Researcher: The target is a P-II family nitrogen regulator from Candidatus Epulonipiscium sp: MTKGYVLFIILNHVKDVKRVMSILKKYGAQATMMDTLGAASLYEKQEAYDTMIAGRRQSLGQGKKYNKTIFTVLSTEEAVVKIMDEVEEYLGITPDSLGRGFLFTIPMYTFRGIQK

The starting design is a 73-residue minibinder: SDDEFVEIDLGGGASIRVRLEEAEESFRRARIYGAKTAEEALEKVIEVFRDSDNEPFYESLIRLRDKIRRRNQ

Here is the predicted structure of the unmutated complex.
């Protein structure tokens, strides 16, 4: 059975799109982008609380309602791992930190659609 | 058994078919802050896409979560 993966990259800040797209291009991956809001909303209370503890009044400079999500279809697990490692490093995602986004994959049995 | 497939609409005329067990394992292995199980990870992903401009994908995630819940009851 031929398998592939769809890798999703949820970005908390629009400013990170350019670098993530550059990483994908390095590995020959095509990217599709969509607008998403949930990631900022999902963790907003935690972030605001931490800022108040540190004596800051943050979140006023964030893009209010739009995050970007990028997905790419990949044919090998090797490509998935390499791309994930580099993107996670850039976004500061570690076992101990939220970082500036998160990633997940969906393995696929078949793909239907337009590739470019 | 574990031969069940789920179709996930990616939007824009693209879709994938996924084995339910493999999708569940993928979410279990995902590094999503604050999630310890596949269901918890998928719940957080669903929240990300609740207000997205990709309703078909959002609905596909809901169906996936419901199928995972049923298998684990």
């Amino acid at each position: 059975m031929t398998k592939g993966y769809v890798l999703f990259i949820i970005l908390n800040h629009v400013k990170d799109v350019k670098r993530v797209m550059s990483i994908l291009k390095k590995y020959g991956a095509q990217a599709t982008m969509m607008d998403t809001l949930g990631a900022a909303s999902l963790y907003e209370k935690q972030e605001a609380y931490d800022t108040m503890i540190a004596g800051r009044r943050q979140s006023l400079g964030q893009g209010k309602k739009y995050n970007k999500t990028i997905f790419t279809v990949l044919s090998t697990e090797e490509a998935v791992v390499k791309i994930m490692d580099e993107v996670e490093e850039y976004l500061g995602i570690t076992p101990d930190s939220l970082g500036r986004g998160f990633l997940f994959t969906i393995p696929m049995y078949t793909f239907r659609g337009i590739q470019k | 058994s574990d031969d069940e497939f789920v179709e996930i609409d990616l939007g824009g005329g693209a879709s994938i078919r996924v084995r339910l067990e493999e999708a569940e394992e993928s979410f279990r292995r995902a590094r999503i802050y604050g999630a310890k199980t596949a269901e918890e990870a998928l719940e957080k992903v669903i929240e990300v896409f609740r207000d997205s401009d990709n309703e078909p994908f959002y609905e596909s995630l809901i169906r996936l979560r419901d199928k995972i819940r049923r298998r684990n009851q």

Where does it sit?

Modeller: Its second strand pairs with target residues Y109 to R112, while its helices cover a largely hydrophobic sheet including target M34, F102, F104 and I106. Nothing here is measured; all structures and binding effects are predictions.

Researcher: The first step changes binder S to D at position 26, F to L at 27 and Y to I at 33. S26 hydrogen-bonds to target T105, F27 rests on target F104 and I106, and Y33 meets target Y43, S97 and L98. Does this affect binding at all?

Modeller: Yes, it weakens predicted binding. D26 loses the bond to the target T105 backbone, L27 has no stable contact, and I33 leaves target Y43. Any of these could contribute.

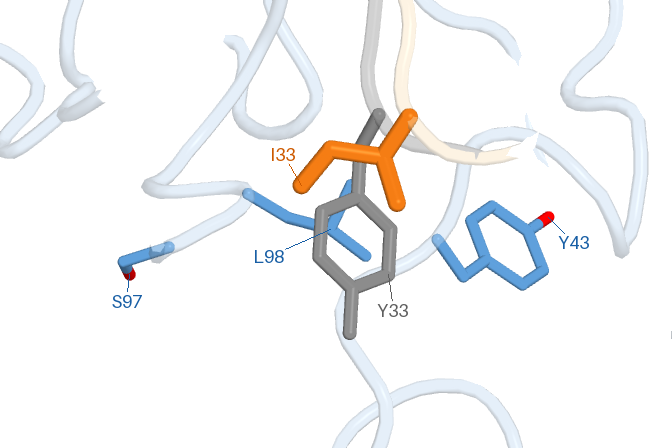
Y to I at position 33 beside target Y43, S97 and L98, with the old side chain gray, the new orange and target residues blue. These views use one predicted model apiece and draw its polar contacts as dashes; the text follows the consensus of the predictions, so the two can differ.

Researcher: How would you classify F to A at position 27 alone, removing the ring from target F104 and I106?

Modeller: Strongly detrimental, by prediction. Alanine reaches neither, and binder Y33 loses target Y43. Since leucine also loses contact, this patch probably needs a large side chain.

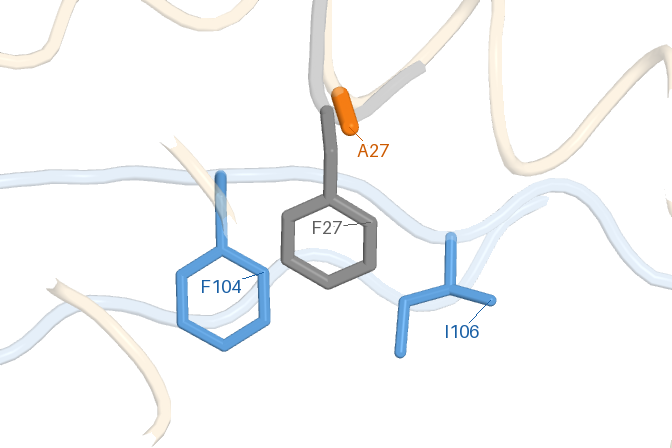
F to A at position 27, with target F104 and I106.

Researcher: Which way does binding move with S to N at position 26, the partner of target T105 and P107?

Modeller: It stays about flat in the model. Asparagine keeps those contacts, including both hydrogen bonds, so either neutral polar residue seems adequate.

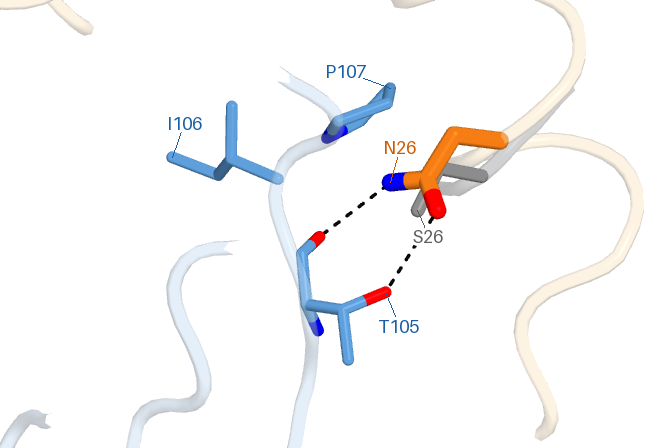
S to N at position 26, with target T105 and P107.

Researcher: Suppose we swap E to D at position 22, which grazes target P107. An upgrade?

Modeller: No, a predicted wash. The shorter acid only brushes target T2 and P107, probably too lightly to matter.

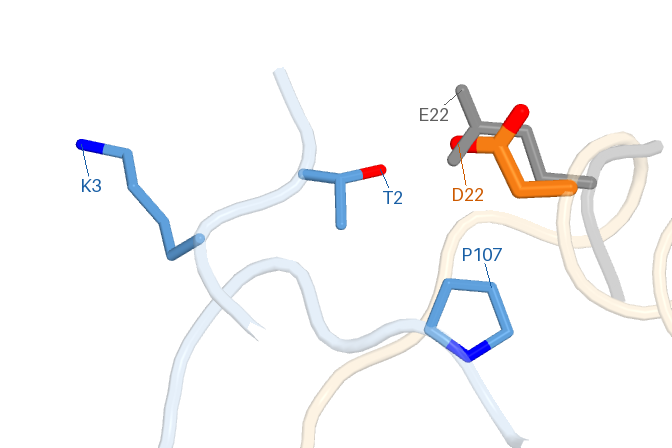
E to D at position 22, with target T2 and P107.

Researcher: Binder V18 lies against target I106 and P107. Does V to T at position 18 do anything?

Modeller: Yes, it strengthens predicted binding, and this becomes the parent sequence, on which further edits build. Threonine keeps target I106 and hydrogen-bonds to the target P107 backbone. It likely helps by offering a hydroxyl within valine's shape.

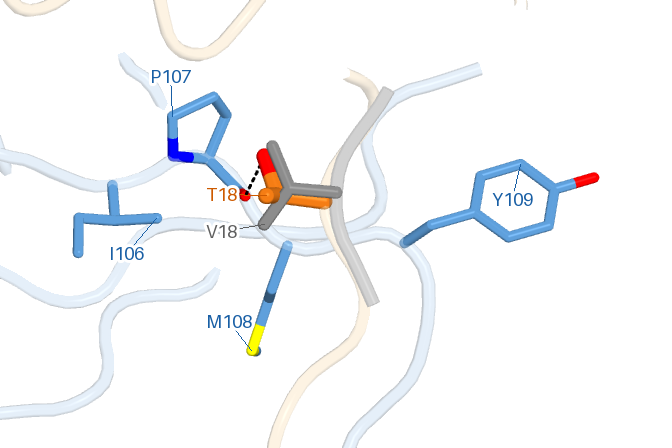
V to T at position 18, with target I106 and P107.

Researcher: Classify S to Q at position 52, a loop residue touching target T36.

Modeller: Neutral, as modelled. Glutamine also reaches target L37 and bonds to its backbone, but ordering a flexible side chain may offset that gain.

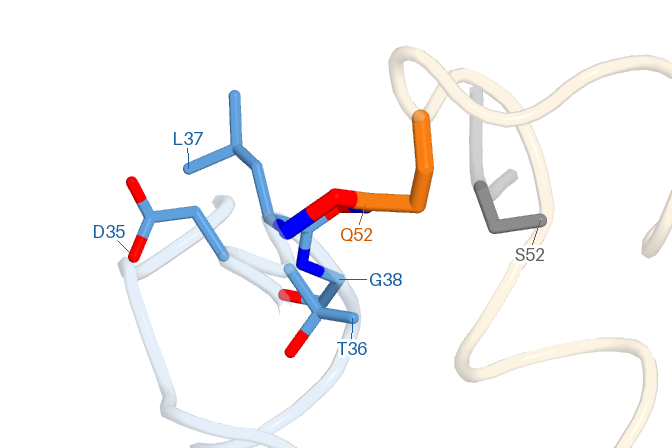
S to Q at position 52, with target T36 and L37.

Researcher: In the binder's second helix, F49 contacts target M34, T36, T69 and F104. Where does binding go with F to A at position 49?

Modeller: Sharply downward in the prediction. Alanine loses all those contacts, probably leaving a cavity, and binder S26 loses its bonds to target T105.

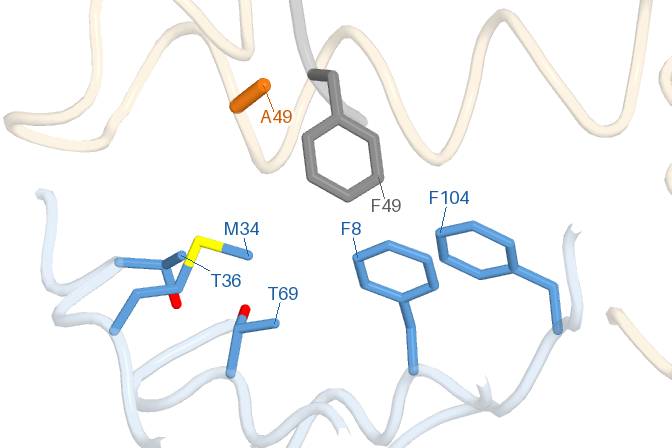
F to A at position 49, with target M34, T36, T69 and F104.

Researcher: Would S to H at position 52, beside target T36, be an upgrade?

Modeller: No, the model suggests a wash. Histidine adds target D35, while binder F49 loses target F104 and binder F57 loses target I106. The position appears tolerant of different polar residues.

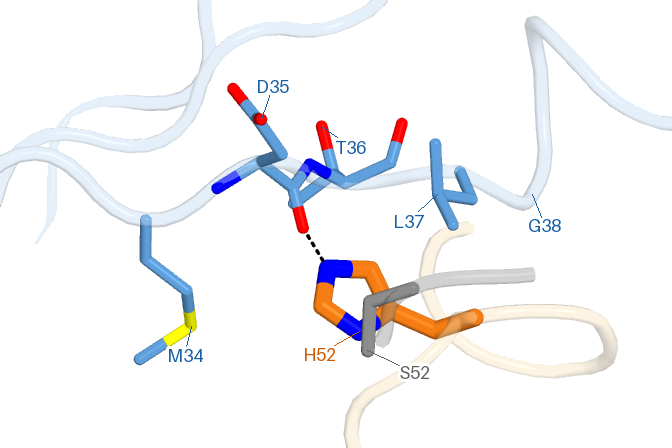
S to H at position 52, with target D35 and T36.

Researcher: Binder loop residue I32 leans on target F102. Does I to Q at position 32 change anything?

Modeller: Yes, computed binding strengthens, and the edit joins the parent sequence. Glutamine touches the same residue, so local contacts don't explain the gain. Elsewhere, binder D53 gains a hydrogen bond to the target D35 backbone.

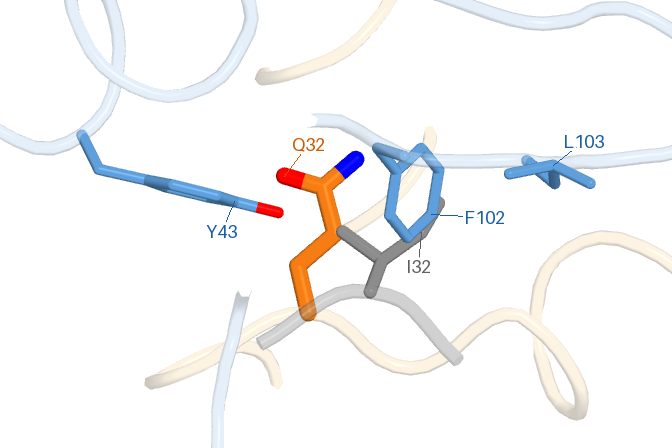
I to Q at position 32, with target Y43 and F102.

Researcher: Classify this combination: V to L at position 45, D to P at 51 and F to L at 57. V45 touches target F104, D51 has no regular partner, and F57 meets target F8 and I106.

Modeller: Predicted to be highly detrimental. L45 adds target F102, P51 stays unengaged, and L57 loses target I106. Binder V48 and F49 also shed contacts. Crowding or a stiffened loop might disturb the second helix, but the edits can't be separated.

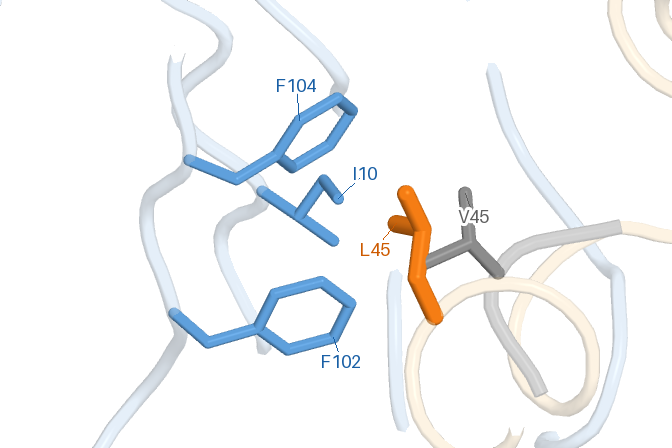
V to L at position 45, with target I10, F102 and F104.

Researcher: Binder V48 nestles against target I10, T36 and L42, with a backbone hydrogen bond to target L37. Which way does V to M at position 48 move binding?

Modeller: Downward, the model predicts. Methionine keeps target I10 and reaches target F102 but loses the rest. Compact valine probably lets the backbones approach each other.

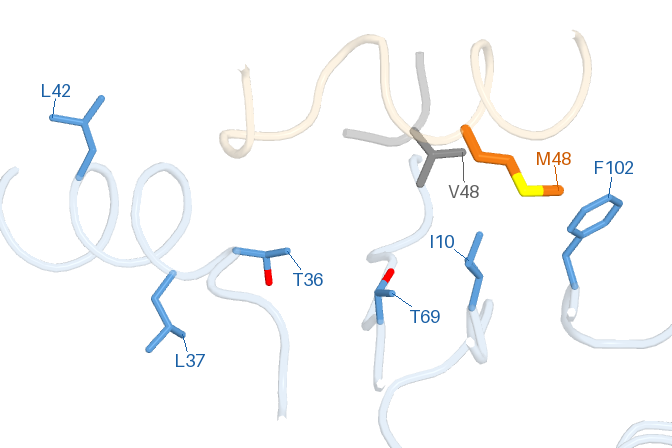
V to M at position 48, with target I10, T36, L37 and F102.

Researcher: On the binder's pairing strand, R19 lies against target Y109 and hydrogen-bonds to it. Would R to L at position 19 be an upgrade?

Modeller: No, a large predicted downgrade. The binder can't be placed reliably, so its new contacts are unknown. Leucine's side chain cannot hydrogen-bond, which may be part of the reason.

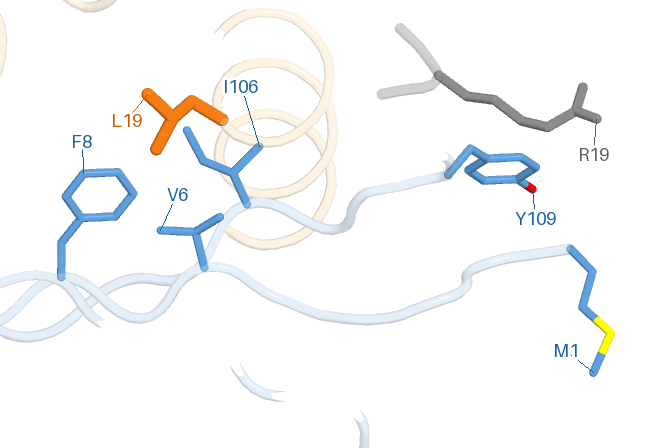
R to L at position 19 near target Y109, with the variant laid onto the earlier pose.

Researcher: Next come K to L at position 44, D to K at 53 and F to Y at 57. K44 skims target L42, D53 contacts target M34 and D35, and F57 meets target F8 and I106. Any effect?

Modeller: Yes, expected binding weakens greatly. L44 still skims its neighbour, K53 disengages, and Y57 trades target I106 for M34. Removing the like-charge pairing with target D35 looks attractive, but no salt bridge forms and the backbone bond disappears. No single edit can be blamed.

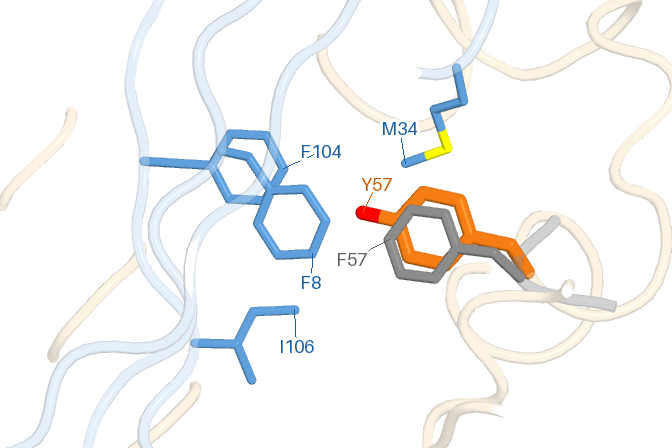
F to Y at position 57, with target F8, M34 and I106.

Researcher: Classify A to M at position 14, E to D at 22 and E to L at 39 together. A14 touches target F111, E22 now hydrogen-bonds to target T2 and Y109, and E39 has no lasting contact.

Modeller: Enhancing, as computed, and all three enter the parent sequence. M14 spreads across target F71, F111 and G113 to Q115, while D22 makes only glancing contact and L39 nothing steady. Methionine's reach is a plausible explanation, though this step doesn't isolate it.

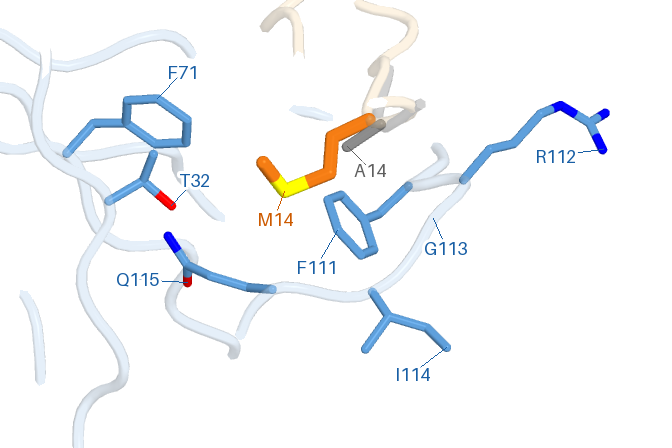
A to M at position 14, with target F71, F111, I114 and Q115.

Researcher: Binder D53 touches target M34 and bonds to the target D35 backbone. Where does D to F at position 53 take binding?

Modeller: Downward, by prediction. The ring moves to target L37 and gives up those contacts. Aspartate's hydrogen bonding apparently outweighs the nearby negative charge, which also fits the lysine variant.

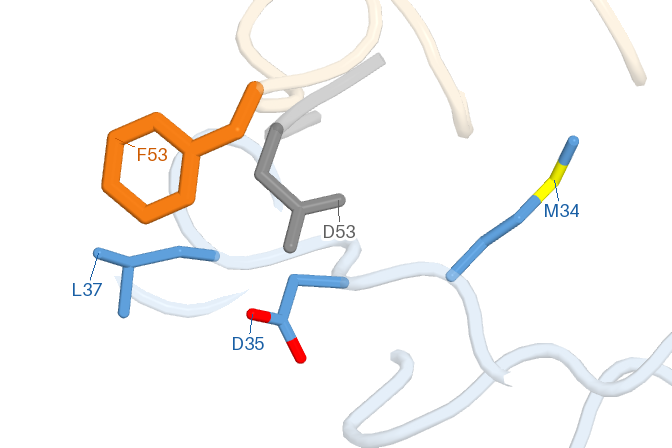
D to F at position 53, with target M34, D35 and L37.

Researcher: Suppose K to L at position 44, now resting on target L42, comes alone. An upgrade?

Modeller: No, modelled binding hardly changes, although leucine loses that contact. This suggests the earlier triple edit suffered from position 53, 57 or both.

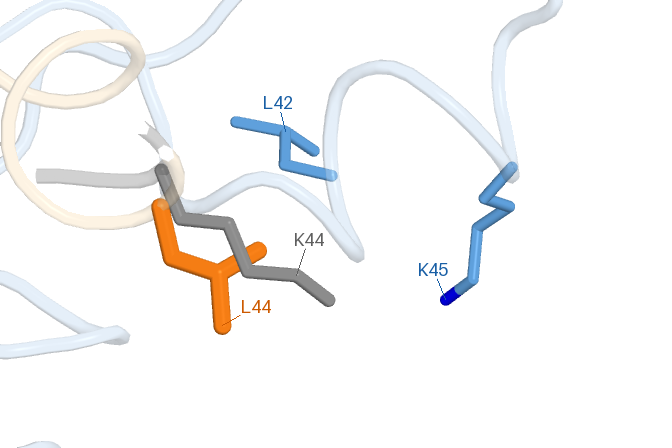
K to L at position 44, with target L42 and K45.

Researcher: Take L to A at position 10, F to Y at 27 and V to P at 45. L10 contacts target V6 and F71, and the other two meet target F104. Does binding respond?

Modeller: Yes, it is predicted to weaken severely, and the binder shifts. A10 only brushes target F8 and M34, Y27 grazes target T105 and I106, and P45 touches target F102 and F104. Lost bulk, an added hydroxyl and proline within a helix could each contribute.

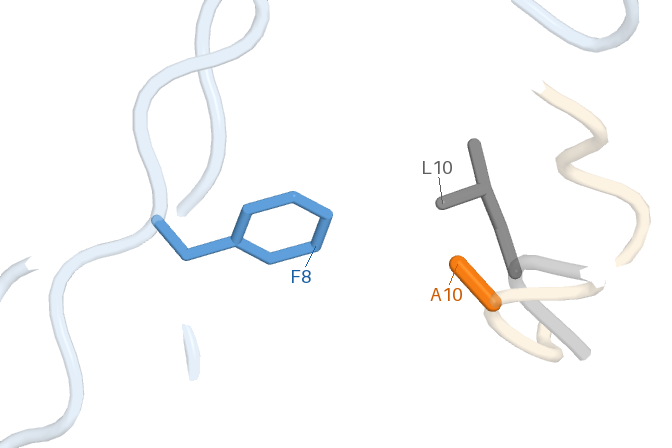
L to A at position 10 near target F8, with the old binder laid onto the new pose.

Researcher: Classify N to K at position 54, a loop residue against target M34.

Modeller: Detrimental in the prediction. Lysine finds no stable partner, binder D53 also loses target M34, and binder F49 loses target F104. Asparagine may help hold the loop's shape.

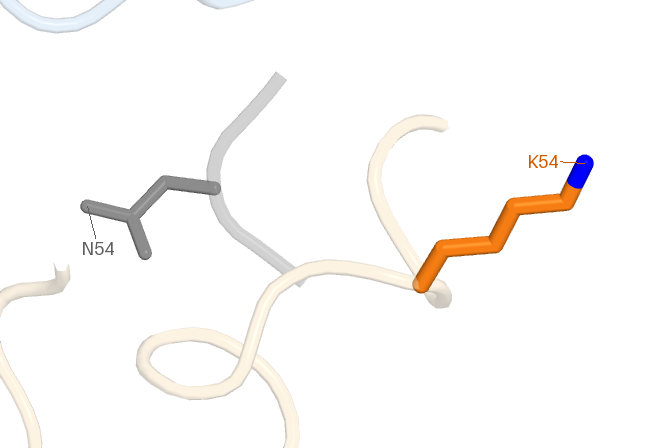
N to K at position 54, with the old binder laid onto the new pose and no target residue near enough to draw.

Researcher: Which design comes out best overall?

Modeller: The one carrying M14, T18, D22, Q32 and L39, predicted to bind far better than the start, with a confidently modelled interface: SDDEFVEIDLGGGMSIRTRLEDAEESFRRARQYGAKTALEALEKVIEVFRDSDNEPFYESLIRLRDKIRRRNQ

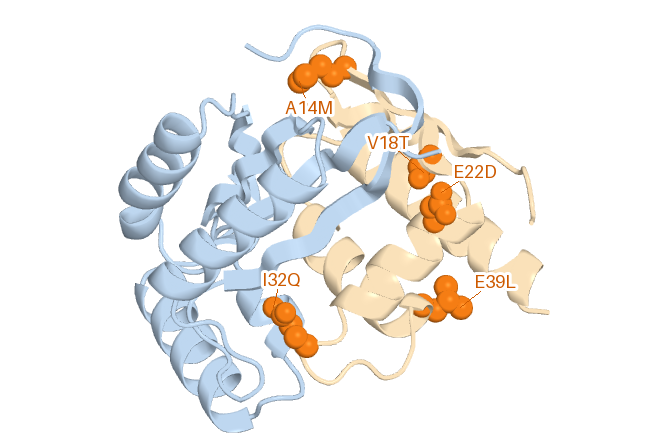
The final complex, with the target pale blue, the binder pale orange and side chains differing from the start as orange spheres.

Researcher: What does this target want from a binder?

Modeller: The predictions favor a paired strand beside well-fitted hydrophobic packing. Binder F27 and F49 supply large rings around target F104, with compact V48 alongside. Binder L10, I16 and F57 extend the packing, though none is tested alone. On the binder's strand, the favored choices are a small hydroxyl-bearing residue at 18, arginine at 19 and possibly methionine at 14. In its loops, they are polar Q32, D53 and N54, while positions 22, 26, 44 and 52 tolerate the single edits tried.

The predictions argue against shrinking those rings, lengthening position 48, replacing R19 with leucine, or putting bulky or positive residues at 53 and 54, even with an acidic target residue nearby.